Refining a minibinder against a VOC domain-containing protein

The target was a VOC domain-containing protein from Alphaproteobacteria, possibly a single domain of a longer chain. Its binding site consisted mostly of strands and neighbouring loops.

Target sequence: MPWFEIYVEDMKRARKFYEGLLGVELNLEDMPGGEMEMYLFPGEMSLPRAAGALIKHPMRKPNEQGHLLYFSVPDCATTAEWAAEAGVPVFVEKQSIGEHGFIAIIGDSEGNAVGLHSWV

Starting minibinder, 87 residues: SMNIYDLLREILKNDEPSEEQVKALIAFARELLRYIARDFYGIDDTSGFTPTLSKDGNKVTVVFEMEDGDEIITITMTFSEADDDNQ

Folding the sequences together gives this model.
Amino acid sequence: MPWFEIYVEDMKRARKFYEGLLGVELNLEDMPGGEMEMYLFPGEMSLPRAAGALIKHPMRKPNEQGHLLYFSVPDCATTAEWAAEAGVPVFVEKQSIGEHGFIAIIGDSEGNAVGLHSWV
Amino acid sequence: SMNIYDLLREILKNDEPSEEQVKALIAFARELLRYIARDFYGIDDTSGFTPTLSKDGNKVTVVFEMEDGDEIITITMTFSEADDDNQ
């Protein structure tokens, strides 16, 4: 899985959203210089690296990533329902993409579009 | 220009959204279509997809259809607001 970045406006709000959405803990990456705040998504257990990060930087705005990130979840409909209850819109309700499984697309707490993928 | 969260809320609130609001939502839906078409269908040019927007209750649906030989590729996007209702 290549490294991914999600740009955020409010780090505390974004951490709460993604930790709840994915059932993970995000960890502070100490960033000397003070210009950027960074929290890391957990990586694979067998590899000593993070999967990606939430990034707050004055020059990086939500939706400037240029790519739609898909998170693998057990059932994208259940995760999208959680997201709707958490106060964000659902942009694409669960739909089949043929042999590739199912996707949904939601908004996050920061105004990003975020994809969800599941095999059921 | 309104952010997509506010745009969707306005469209769902009004019985008859303005032509400008409809075009804006379709433009956002086409941006999402580019990701889906490229990533899952191998289609880099989405200009051949014709959008149709409909509204039903608290949902707005945009259906994109494109002819590919004798087949029609259909990609449906259903937009809804955050769920504030516990019922």

The binder's first two helices lay against a largely hydrophobic surface that included target F91, I103 and I105, while its third strand formed backbone hydrogen bonds along target V90, E93 and Q95. All structures and binding effects here were computed, and only experiments could confirm them. Each step tested an edit against the incumbent, the best design up to that point.

The first step, S80M in strand 3, lowered predicted affinity. S80 had shared a backbone hydrogen bond with target V90, and the variant could not be placed reliably on the target. Methionine offers the same backbone groups, so its longer side chain may have been hard to accommodate.

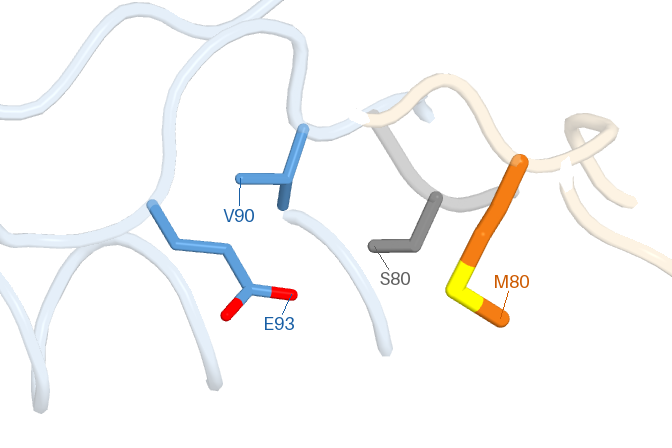
S80M near target V90 and E93, with the old side chain in gray, the new one in orange and target residues in blue. In every panel, a dashed line is a polar contact in that particular model; some don't hold up in repeat predictions, and the text doesn't count them.

Predicted affinity also fell with T78Y, on the same strand. T78 had rested against target E93 and bonded with it backbone to backbone, whereas the tyrosine variant had no dependable binding geometry. Threonine is compact and suits strands, and a large ring plausibly disturbed the pairing.

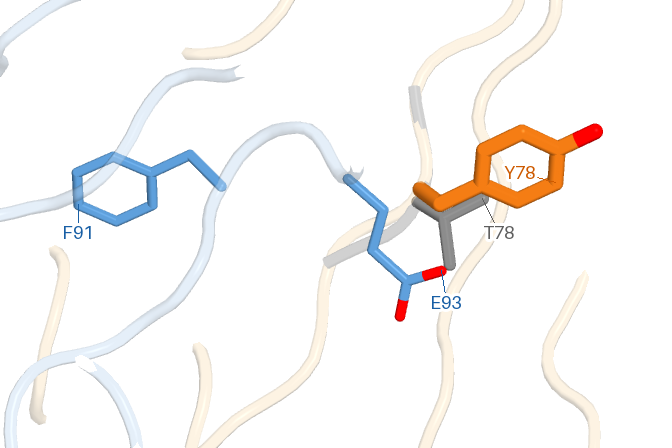
T78Y beside target F91 and E93.

Y5W, in helix 1, reduced predicted affinity. Y5 had lain against target P89, F91, G107 and G111 and hydrogen-bonded to the backbone of D108. The variant's placement was uncertain, but tryptophan is larger and lacks the hydroxyl, so an aromatic ring alone was apparently insufficient.

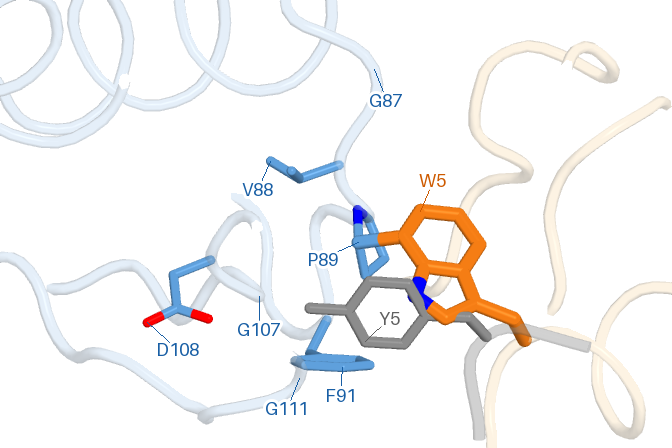
Y5W among target P89, F91, G107, D108 and G111.

With L32W in helix 2, predicted affinity fell sharply. Leucine had nestled against target F91 and I105, and no convincing complex emerged with tryptophan. The indole probably needed more room than this spot offered.

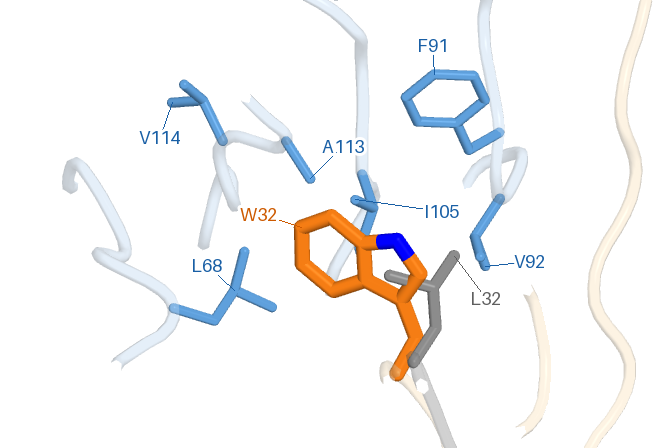
L32W laid onto the earlier design's pose, near target L68, F91, V92 and I105.

F40W, further along helix 2, raised predicted affinity and gave a new incumbent. F40 had contacted target Y70, I97, H100 and I103. Tryptophan kept those partners, reached H117 and added a hydrogen bond to Y70. Its broader ring and NH donor likely suited a pocket that mixed hydrophobic walls with polar aromatic groups.

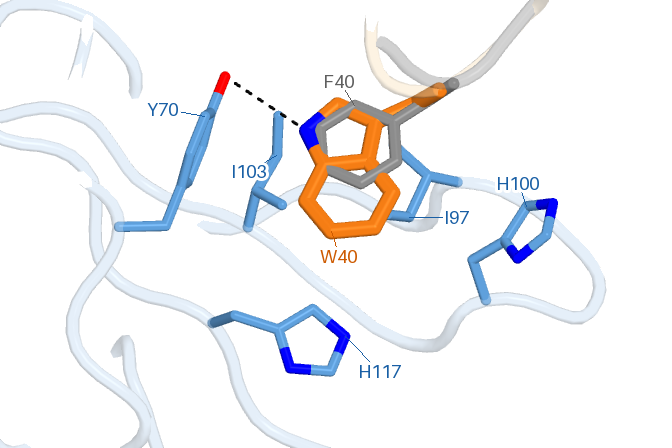
F40W with target Y70, I97, H100, I103 and H117.

On the incumbent now carrying W40, L32V caused a large fall in predicted affinity. Leucine's fit against target F91 and I105 gave way to an uncertain binding mode. Valine is shorter and less comfortable in a helix, and either property could have mattered.

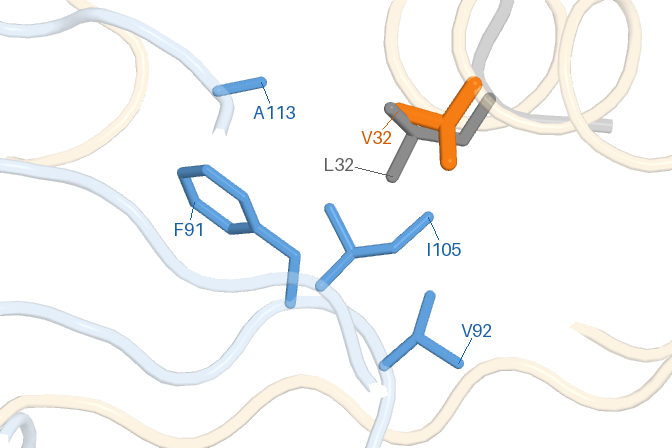
L32V near target F91, V92, I105 and A113.

The strand 3 edit T78E lowered predicted affinity. The backbone hydrogen bond shifted from target E93 to F91, and the new carboxylate sat close to that of E93, where repulsion was a likely cost. Binder K59 also lost its packing against E93, as did binder A82 against target V88.

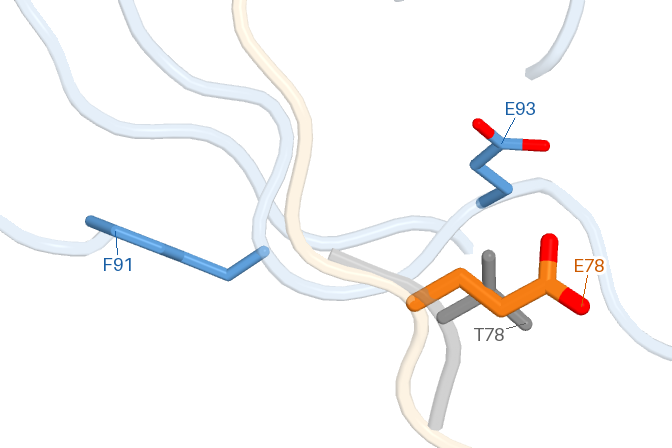
T78E alongside target F91 and E93.

Predicted affinity rose with D83V, in the loop after strand 3, and the edit joined F40W in the incumbent. Aspartate had made a backbone hydrogen bond with target A84. Valine preserved it and also settled against A84 and E85, suggesting that a small nonpolar side chain fitted better than an acid beside the target's glutamate.

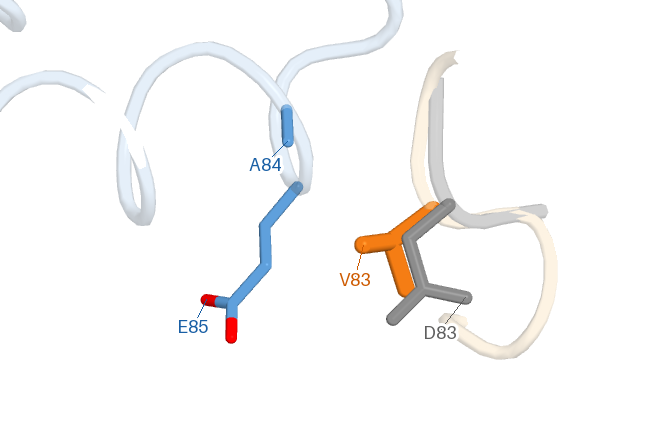
D83V next to target A84 and E85.

L32I sent predicted affinity steeply down. In this incumbent L32 leaned on target F91, and the isoleucine variant yielded no trustworthy arrangement. Because the two residues are isomers, the result pointed to shape: branching next to the backbone may have spoiled the packing.

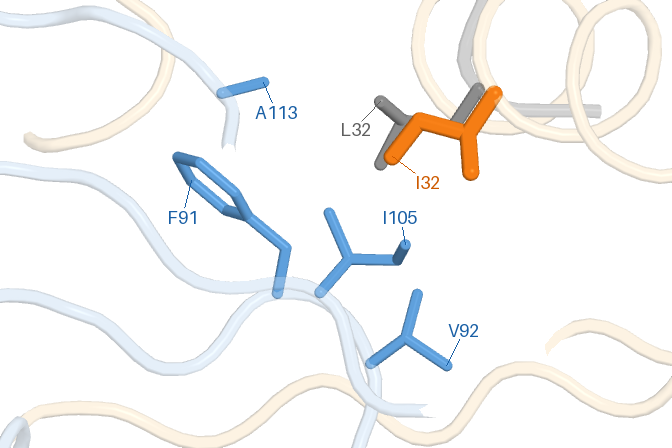
L32I with target F91, V92, I105 and A113.

Back in helix 1, Y5R brought a large drop in predicted affinity. Arginine retained contact with target P89 but gave up F91, G107, G111 and the hydrogen bond to D108. Elsewhere, binder Y35 gained contact with target G66, while binder S80 lost its bond to target V90. A flexible, charged chain seemed a poor substitute for the flat ring.

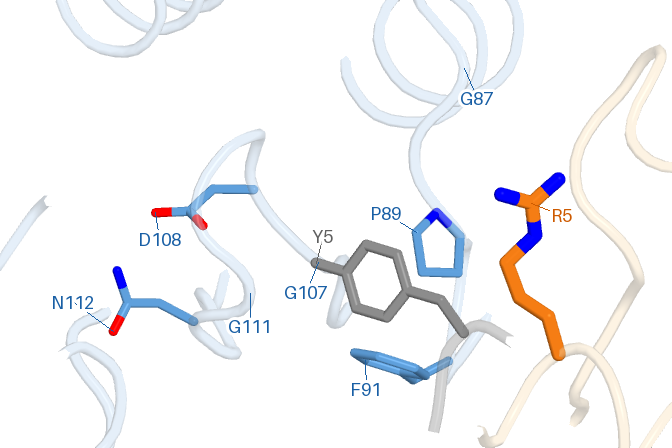
Y5R among target P89, F91, G107, D108 and G111.

Predicted affinity fell heavily with Y5T too. Of all the target residues that tyrosine had engaged, threonine only grazed P89. It has a hydroxyl, but was presumably too short to carry it to D108 or to cover F91.

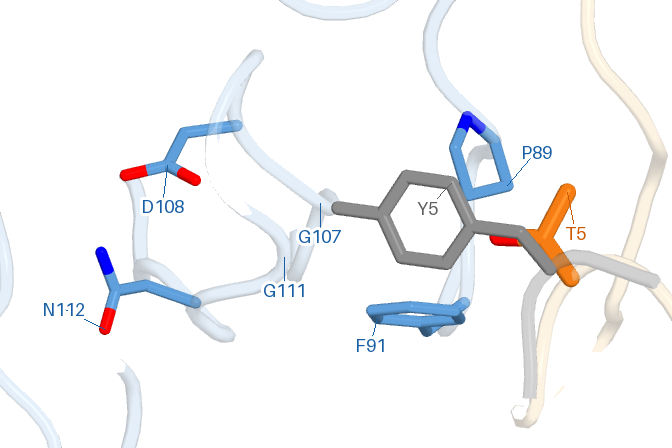
Y5T near target P89, F91 and D108.

L32E cut predicted affinity severely. Where leucine had met target F91, glutamate left the complex poorly defined, perhaps because burying a charge against a hydrophobic surface is costly. Together with the tryptophan, valine and isoleucine results, this suggested a need for both leucine's shape and its nonpolar character.

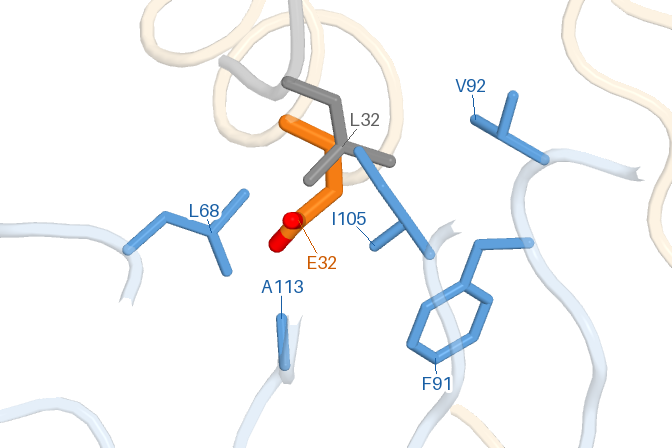
L32E near target L68, F91, V92 and I105.

After I36V in helix 2, predicted affinity was essentially unchanged, and the incumbent stayed. Isoleucine had touched target I103 and I105, while the shorter valine reached only I103. This position's contact with I105 therefore appeared to contribute little.

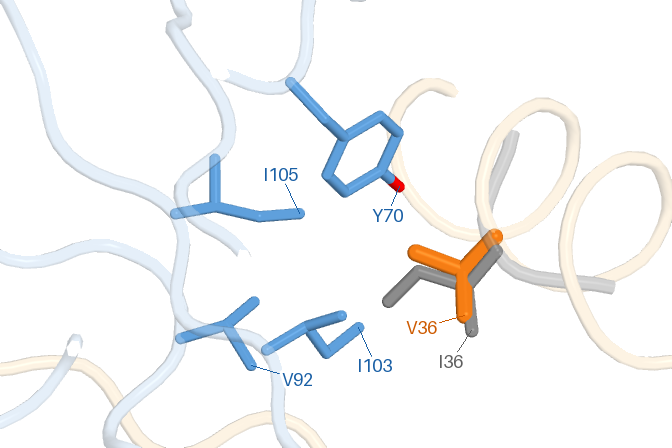
I36V with target Y70, V92, I103 and I105.

S18T, in a binder loop, left predicted affinity about level and was not kept. Neither serine nor threonine made lasting contact with the target, so the extra methyl group had little evident opportunity to matter.

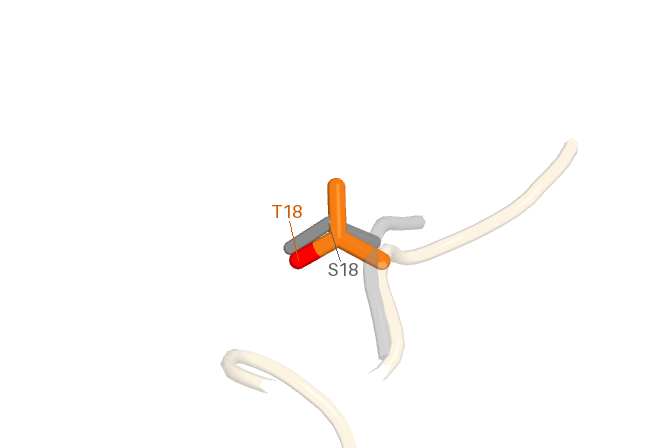
S18T, with no target residue close enough to be drawn.

E81F, just past strand 3, increased predicted affinity and entered the incumbent. Glutamate had merely brushed target V88 and P89, whereas phenylalanine packed against both, a plausible benefit of presenting a ring to nonpolar side chains. Binder L8 also gained contact with target F91, although binder A82 lost contact with target G87.

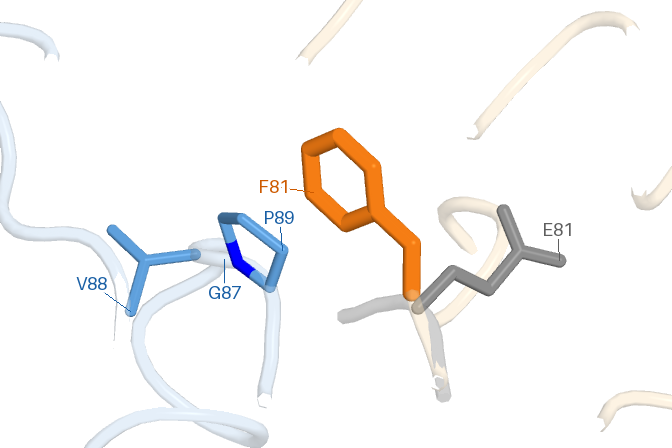
E81F beside target G87, V88 and P89.

A steep fall in predicted affinity followed F79V in strand 3. Both residues contacted target F91, so the contacts alone did not explain it. The smaller valine may have covered that ring less fully or left a gap within the binder.

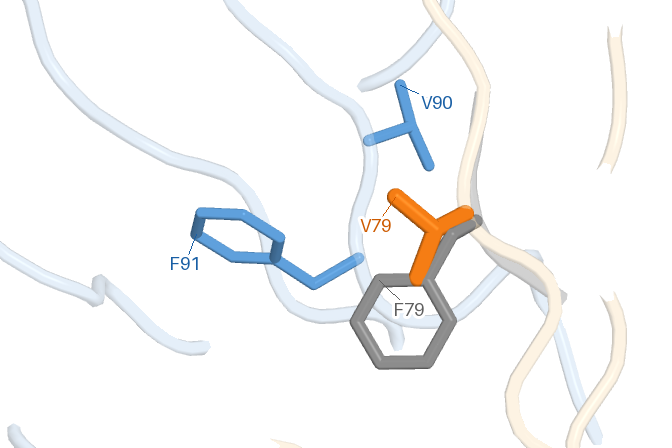
F79V with target V90 and F91.

With K59V in strand 2, predicted affinity fell. Lysine had lain against target E93 and formed a salt bridge with it, while valine made no persistent contact with the target. Losing both reach and positive charge was the likely cause.

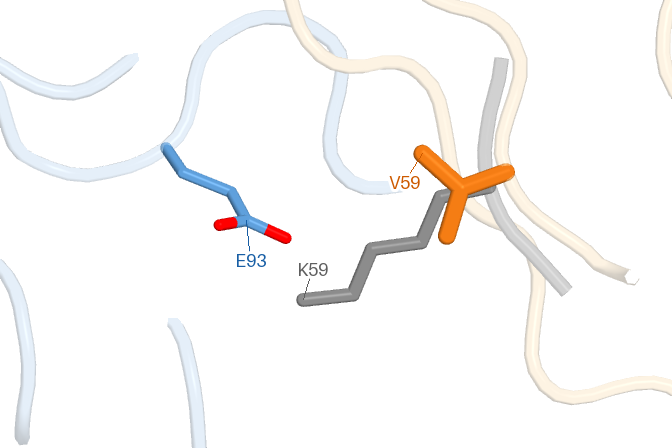
K59V near target E93.

The best design carried F40W, E81F and D83V. Its predicted affinity was far above that of the start, and its interface was modelled with confidence.

Final sequence: SMNIYDLLREILKNDEPSEEQVKALIAFARELLRYIARDWYGIDDTSGFTPTLSKDGNKVTVVFEMEDGDEIITITMTFSFAVDDNQ

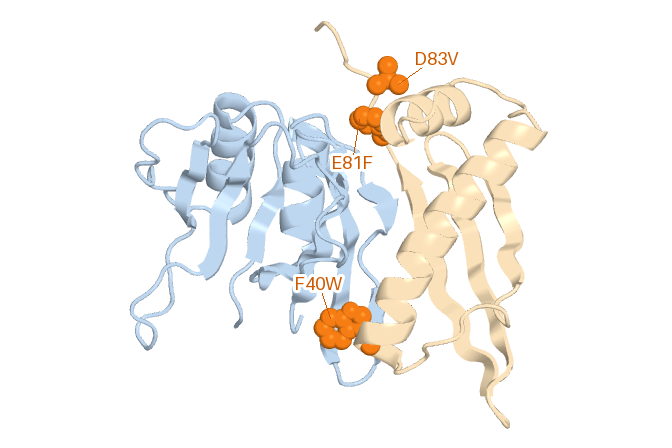
The final complex, with the target in pale blue, the binder in pale orange and the side chains changed by F40W, E81F and D83V as orange spheres.

Overall, the predictions favored a close hydrophobic fit around target F91, supplied by binder I4, Y5, L8, F28, L32 and F79. Those tested, Y5, L32 and F79, outperformed every replacement tried. The predictions also favored tryptophan at binder position 40 for the pocket by target Y70 and H117, an aromatic ring at 81 against target V88 and P89, and valine over aspartate at 83, although V83 was not among the final model's main contacts. Position 36 tolerated a slightly smaller hydrophobic residue.

Along the paired strand, the predictions preferred compact threonine and serine at binder positions 78 and 80, with lysine at 59 to complement target E93. The changes they disfavored were added bulk at 78 or 80, an acid beside E93, loss of the salt bridge, removal of the rings at 5 or 79, and altered size, branching or charge at 32.